Side-chain choices in a minibinder against an ATP-grasp domain

An isoleucine in a target loop stands out at this site, offering a binder both a hydrophobic side chain and a backbone available for hydrogen bonding. The target is the ATP-grasp domain of 5-formaminoimidazole-4-carboxamide-1-(beta)-D-ribofuranosyl 5'-monophosphate synthetase from Sulfurisphaera tokodaii.

Target sequence: RNLFEWEANQKKKMSLLKSAKIKIPEQFENPEDIDRLVIIKLPGAKGGKGYFIARNKSEAKEGLNKLLEQKMIRSIDEVIIQEYVIGVPMYFQFFNSIILNRLEIMGIDIRYETNIDGLRRLPADIKIDPTLVVVGNIPAVARESLLPLVYEYGENFVNTVKELVPPGMIGPFCLESVVTDQGDIVVFEFSGRIVAGTNLYVNGSPYSWLYWDEPMSVGRRISREIKLAIN

Starting minibinder, 75 residues: SKSFLSDEELEDKIEEFFNNPEDVTYSELKKVLKEILPHIKEEKIGYVADLLVRQFSGGFSKEEIQKILKEVFFN

Modelled complex:
Amino acid sequence: RNLFEWEANQKKKMSLLKSAKIKIPEQFENPEDIDRLVIIKLPGAKGGKGYFIARNKSEAKEGLNKLLEQKMIRSIDEVIIQEYVIGVPMYFQFFNSIILNRLEIMGIDIRYETNIDGLRRLPADIKIDPTLVVVGNIPAVARESLLPLVYEYGENFVNTVKELVPPGMIGPFCLESVVTDQGDIVVFEFSGRIVAGTNLYVNGSPYSWLYWDEPMSVGRRISREIKLAIN
Amino acid sequence: SKSFLSDEELEDKIEEFFNNPEDVTYSELKKVLKEILPHIKEEKIGYVADLLVRQFSGGFSKEEIQKILKEVFFN
Repeated sequence: RNLFEWEANQKKKMSLLKSAKIKIPEQFENPEDIDRLVIIKLPGAKGGKGYFIARNKSEAKEGLNKLLEQKMIRSIDEVIIQEYVIGVPMYFQFFNSIILNRLEIMGIDIRYETNIDGLRRLPADIKIDPTLVVVGNIPAVARESLLPLVYEYGENFVNTVKELVPPGMIGPFCLESVVTDQGDIVVFEFSGRIVAGTNLYVNGSPYSWLYWDEPMSVGRRISREIKLAIN
Repeated sequence: SKSFLSDEELEDKIEEFFNNPEDVTYSELKKVLKEILPHIKEEKIGYVADLLVRQFSGGFSKEEIQKILKEVFFN
């Protein structure tokens, strides 16, 4: 129940993930420390709105000054300055069963973001800013060599939430990440509940079939957990 | 441990609770679950209520939660 407070607060969210030894984007408190591509998020930012991307500290400072002049923020302390990680936005859907004492992977999806596909067809000297508006989800199977880290992250998350946010992570949750070309899973968000991407898997996913010999959507998995709890 | 209610009474109670326009709280859900499952340990009732309310308050509709409960008892 209290986990939602950690989920809704950007700094608490990052702190929880870091405590779980889950790789997160680099955080910058002072714009002077910016040494890489960053995303700067305004209070209440979500859904690809209320942020801007800066290539370096100069662009970041210019953008922040514009926000102050426009009164979009009252001080620089109101924003989150975070490394912009380049990779595939992969979302890992889990179910933590207290009754069966196990973590299950229920599915994996990729966020389908406009206008990125069109942009990579342009000549390199044409500069149009990307928009990261999600228009769909793509079902995915992760490369087999990635799965140990996926399980490690899921287990670390469950264990850390159990210690820091009683009664812990129960039922479905999602780790939302960018997977880099170096094979790193960099988690920038979590959801402590069922998420929309589960709609891909109404008849189960390649992963749910590892645990269940019948179609097992996340919704049905919740019902099964309840049946197990009351028996 | 089964409900003391007939199947029809149980279905009606589930539908009536979730068709009410007021928000579902953890305490109200526990109360309904205790009525439906009078012989189930308090800790299990709390677990089920907690599991369900996380989905409701975080994005699932009342209808989806209702469907989950109906699947538990009638499927």

All structures and effects described here come from computation, not from experiment. That isoleucine is the target's I194, and its backbone hydrogen-bonds to Q55 in the binder's helix 3. Binder helices 3 and 4 also lie against a target helix bearing I222, I226 and I230. Each variant is made from the current lead, the best design so far, and compared with it.

Q: Would P to N at position 21 make the binder better?

A: Probably, yes; predicted binding improves. This binder loop position has no stable contact with the target as either proline or asparagine, so the contacts do not explain the gain. Asparagine allows more backbone freedom, which might help the loop settle. The mutation is carried forward in the new lead.

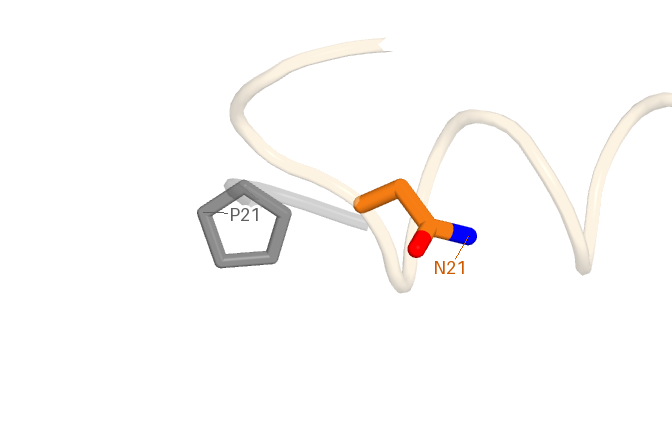
P to N at position 21, with the old binder laid onto the new pose, the old side chain gray and the new one orange; target residues, blue in close-ups, are too distant to appear. Dashes in these pictures mark polar contacts in a single prediction; the text counts only contacts that most of the models share.

Q: Does D to G at position 50 reduce the binder's affinity for the target?

A: Yes, predicted affinity falls sharply. In the current lead, D50 in helix 3 forms a salt bridge with the target's R1 and rests against its I170. With glycine, the binder cannot be placed reliably on the target, so there are no new contacts to inspect. Losing the side chain, loosening this turn of the helix, or both may be responsible. D50 stays.

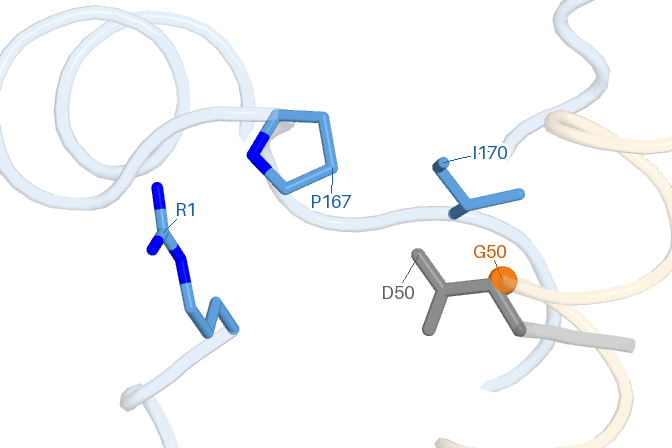
D to G at position 50, with target residues R1, P167 and I170.

Q: With V to G at position 48, does the variant bind more tightly or more loosely than the current lead?

A: Neither; it is predicted to bind about as well. V48 in helix 3 lies against the target's I226, which glycine only grazes. Elsewhere, the binder's E71 gains packing against the target's R220. The valine's hydrophobic contact appears dispensable, but removing it brings no advantage, and the lead is unchanged.

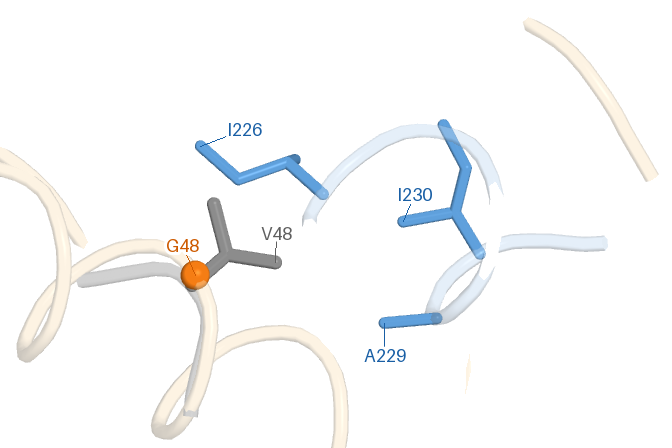
V to G at position 48, with target residues I226, A229 and I230.

Q: Is the variant with V to E at position 48 better, worse or tied?

A: Much worse, by prediction. Glutamate still reaches the target's I226, but the binder's neighboring Y47 loses its packing with target I99 and E225 and its hydrogen bond to E225. Y47 now meets target P167, and binder R54 gains hydrogen bonds to the target backbone at I170 and G192, without making up the loss. Since glycine is tolerated here, the likely trouble is a charge pressed against a hydrophobic surface. Valine stays.

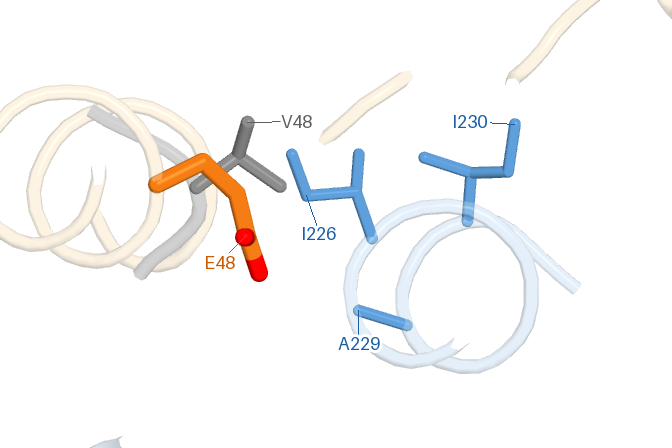
V to E at position 48, with target residues I226, A229 and I230.

Q: Which way does binding move with V to Y at position 48 and L to T at position 51?

A: Downward, in the model. Both positions are in helix 3. Tyrosine keeps the contact with target I226 and extends to A229. L51 lies against target I170, I222 and E225, whereas the shorter, more polar threonine meets P172 and I222. The binder's Y47 again gives up target I99 and E225 and picks up P167. Crowding at 48 or poorer hydrophobic filling at 51 could be the cause, but this variant cannot separate them. Neither mutation is kept.

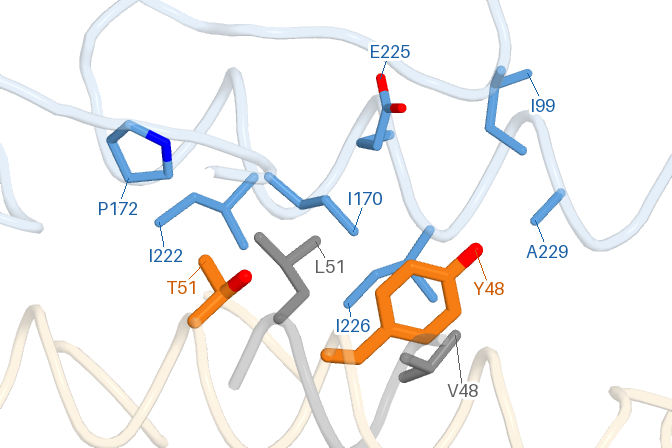
V to Y at position 48 and L to T at position 51, with target residues including I170, P172, I222, E225, I226 and A229.

Q: Would Q to W at position 55 make the binder better?

A: Probably not; predicted binding is far worse. Q55 in helix 3 nestles among the target's P172, R193, I194 and I222 and hydrogen-bonds to the I194 backbone. Tryptophan touches I194, G219 and I222 but lacks that bond. The binder's L51 and I68 also lose contact with target I222, and its I40 with target I230. The large ring probably disturbs the surrounding fit while failing to replace the amide's polar interaction. Glutamine stays.

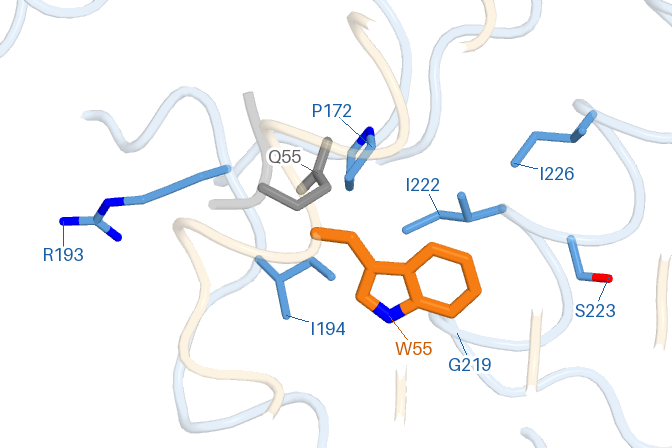
Q to W at position 55, with target residues including P172, R193, I194, G219 and I222.

Q: Do Y to E at position 26 and Q to M at position 55 together reduce affinity?

A: Yes, modelled affinity decreases. Y26 in helix 2 leans on the target's R1, while glutamate finds no lasting partner. Methionine is close to glutamine in size but has no amide, and it keeps only the contact with target I222. The binder's L51 and I68 again lose I222, and its R54 trades a backbone hydrogen bond at target G168 for one at I170. This suggests that size alone is not enough at 55, although the mutation at 26 may contribute. The lead is unchanged.

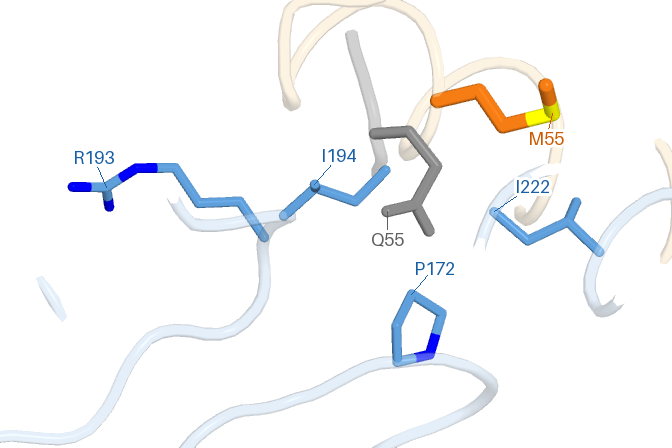
Q to M at position 55, with target residues P172, R193, I194 and I222.

Q: With Y to Q at position 26 and D to E at position 50, is binding tighter or looser than in the current lead?

A: Neither; it is expected to be about the same. Glutamine at 26 loses the contact with target R1. Glutamate at 50 keeps the negative charge but sits against target P167, giving up both I170 and the salt bridge to R1. The contacts with R1 therefore seem optional, and the salt bridge alone is unlikely to explain the earlier glycine result. Position 50 may simply need a side chain that supports the local structure. Neither mutation is carried forward.

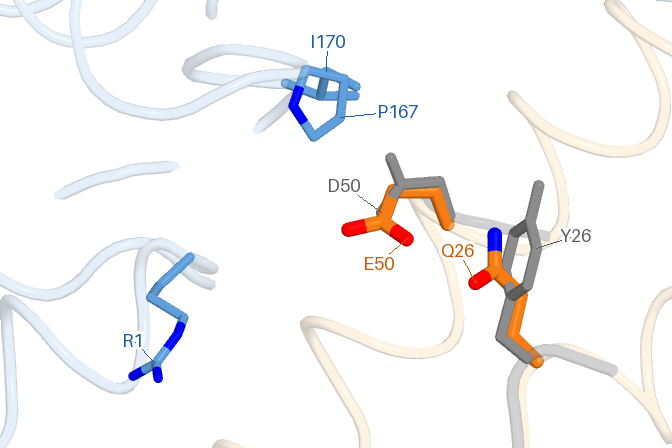
Y to Q at position 26 and D to E at position 50, with target residues R1, P167 and I170.

Q: Does Q to K at position 55 count as better, worse or a tie?

A: Worse, and by a wide predicted margin. Lysine still touches the target's I194 and I222, but loses P172, R193 and the hydrogen bond to the I194 backbone. Binder L51 and I68 come away from I222 once more, and I68 loses a backbone hydrogen bond with target S223. A positive charge near target R193 may add a penalty. What tryptophan, methionine and lysine share, however, is the missing bond to I194 and the disturbed packing around I222, which suggests that glutamine's amide helps seat this whole region. Q55 stays.

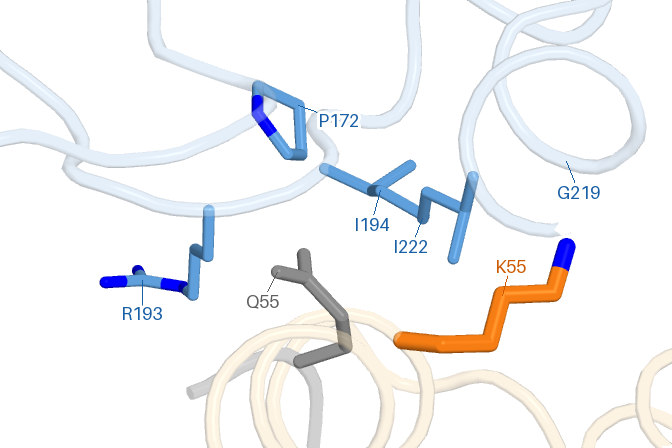
Q to K at position 55, with target residues P172, R193, I194, G219 and I222.

Q: In which direction does binding move with E to D at position 71 and V to A at position 72?

A: Upward, according to the prediction. Both mutations shorten side chains in helix 4. Aspartate gives up the glutamate's salt bridge to target R220 and only brushes S223. Alanine keeps the valine's contacts with target S223 and I226 but not K227. Meanwhile the binder's F73 gains a hydrophobic contact with target I230. Smaller side chains may let the helix sit more comfortably, and alanine suits a helix better than valine does, but neither mutation can be credited alone. Both join N21 in the new lead.

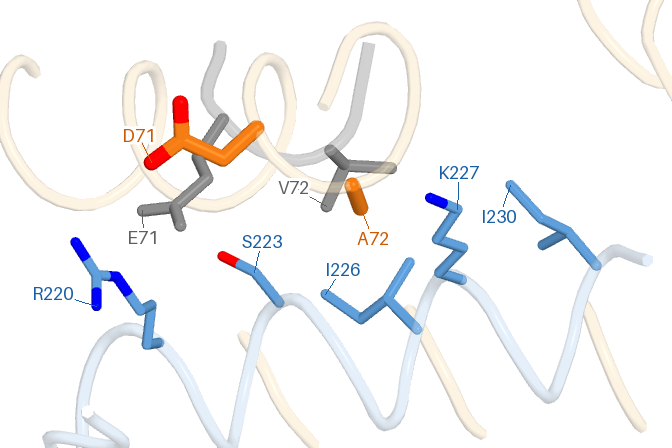
E to D at position 71 and V to A at position 72, with target residues R220, S223, I226, K227 and I230.

Q: Would L to M at position 69 improve the binder?

A: Probably not; computed binding is worse. L69 in helix 4 makes only glancing contact with the target's I226, and methionine has no consistent target contact. Binder Y26 and D50 regain their interactions with target R1, which the current lead lacks, yet the variant still loses ground. The contacts explain little here; leucine may be better at supporting the binder's own fold. L69 stays.

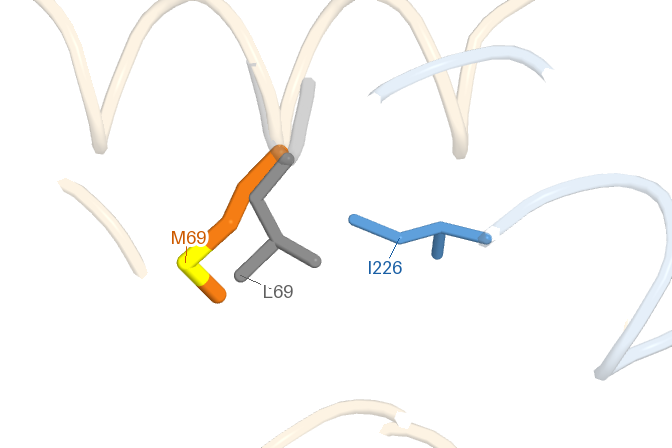
L to M at position 69, with target residue I226.

Q: Do L to Y at position 37 and I to V at position 68 lower affinity for the target?

A: Yes, affinity is predicted to drop. At loop position 37, tyrosine meets the target's I230, as leucine does. In helix 4, valine keeps the isoleucine's contacts with target I222 and S223, including the backbone hydrogen bond. With the same partners before and after, the cause is unclear. The bulkier ring might fit less well, or the smaller valine might fill its space less completely. Neither mutation is kept.

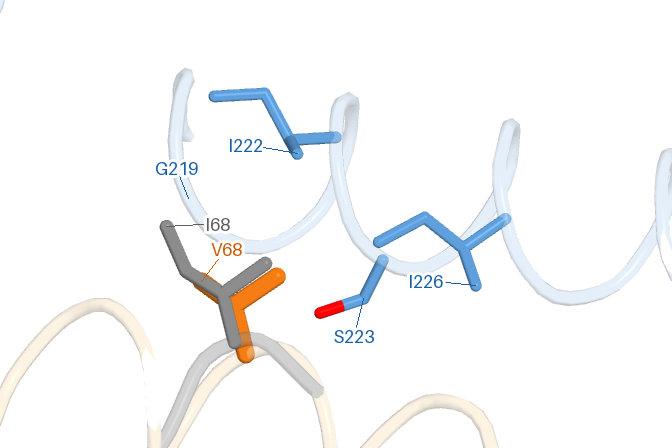
I to V at position 68, with target residues G219, I222, S223 and I226.

Q: Does the variant with L to I at position 37 hold the target more tightly or more loosely than the current lead?

A: Neither; modelled binding is about equal. Isoleucine matches leucine in size and hydrophobic character, and it preserves the loop's contact with target I230. The difference in branching seems to matter little here. The lead keeps L37.

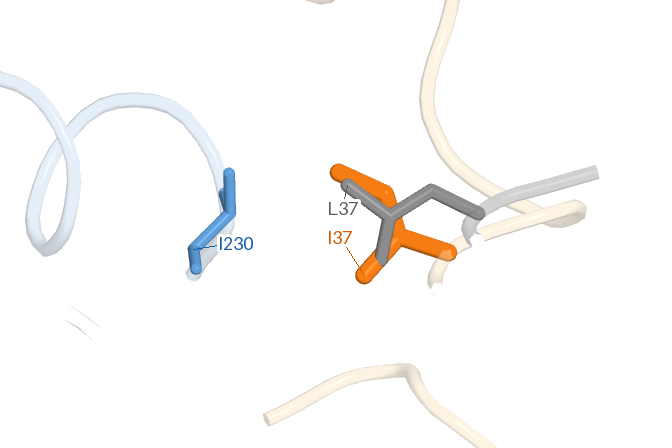
L to I at position 37, with target residue I230.

Q: Better, worse or tie: which describes G to Y at position 58?

A: Worse, with a large predicted loss. G58 in helix 3 just skims the target's R193. The tyrosine variant yields no dependable bound arrangement, so any explanation is tentative. There may be no room for an aromatic ring, or the binder may need a backbone shape here that glycine adopts more easily. Glycine stays.

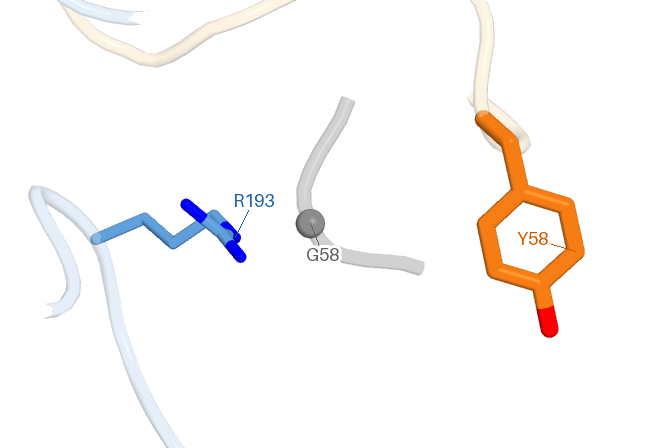
G to Y at position 58, with the variant laid onto the earlier design's pose and target residue R193 drawn.

Q: Which way does binding move with K to M at position 44 and L to M at position 51?

A: Predicted binding stays essentially flat. Both positions are in helix 3. Methionine at 44 keeps the lysine's contact with target A229 and adds I99. Methionine at 51 keeps target I222 and E225 but loses I170. A flexible hydrophobic side chain seems acceptable in both places, though a gain at one could mask a loss at the other. Neither mutation is carried forward.

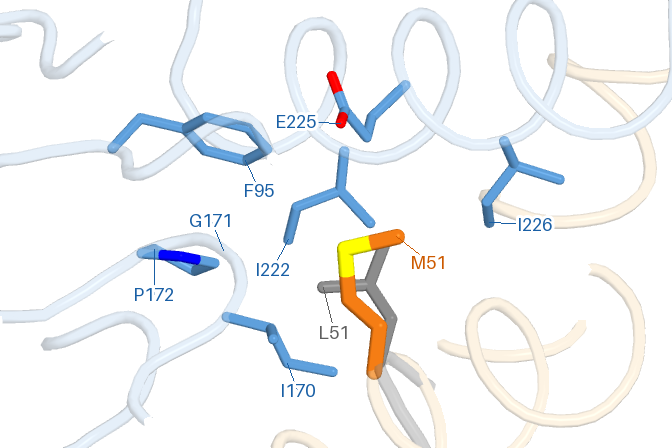
L to M at position 51, with target residues including I170, P172, I222, E225 and I226.

The best design overall carries P to N at position 21, E to D at position 71 and V to A at position 72. It is predicted to bind better than the starting design, and its interface is modelled with confidence.

Final sequence: SKSFLSDEELEDKIEEFFNNNEDVTYSELKKVLKEILPHIKEEKIGYVADLLVRQFSGGFSKEEIQKILKDAFFN

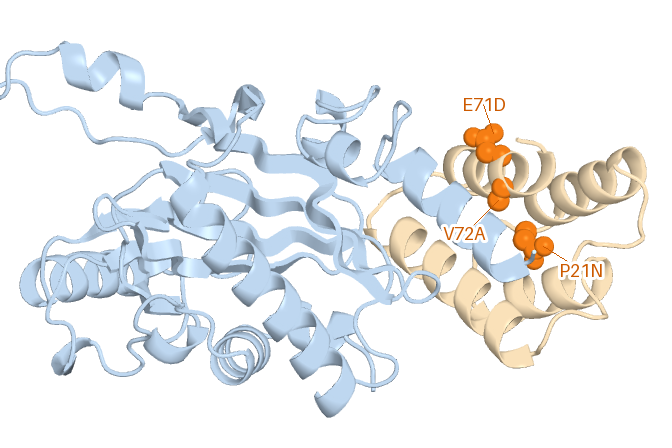
The whole final complex, with the target pale blue, the binder pale orange and the changed side chains N21, D71 and A72 as orange spheres.

The predictions favor a binder that covers this target's isoleucines with hydrophobic side chains and adds well-placed hydrogen bonds. The clearest preference is for glutamine at binder position 55, bonded to the backbone of target I194. Also in helix 3, Y47 hydrogen-bonds to target E225 and the I98 backbone, and R54 to the G168 backbone, although neither is tested by mutation. Binder L51 and I68 cover target I222, binder V48, L52 and A72 cover I226, binder L37, I40 and F73 meet I230, and binder F60 meets I194.

Medium-sized hydrophobic side chains appear to suit binder positions 37, 51 and 68. The predictions also favor the shorter pair D71 and A72, valine or glycine at 48, glycine at 58, leucine at 69 and, away from the interface, asparagine at 21. Salt bridges to the target's R1 and R220 appear dispensable. The choices to avoid, given their large predicted losses, are glutamate at 48, glycine at 50, tryptophan or lysine at 55, and tyrosine at 58.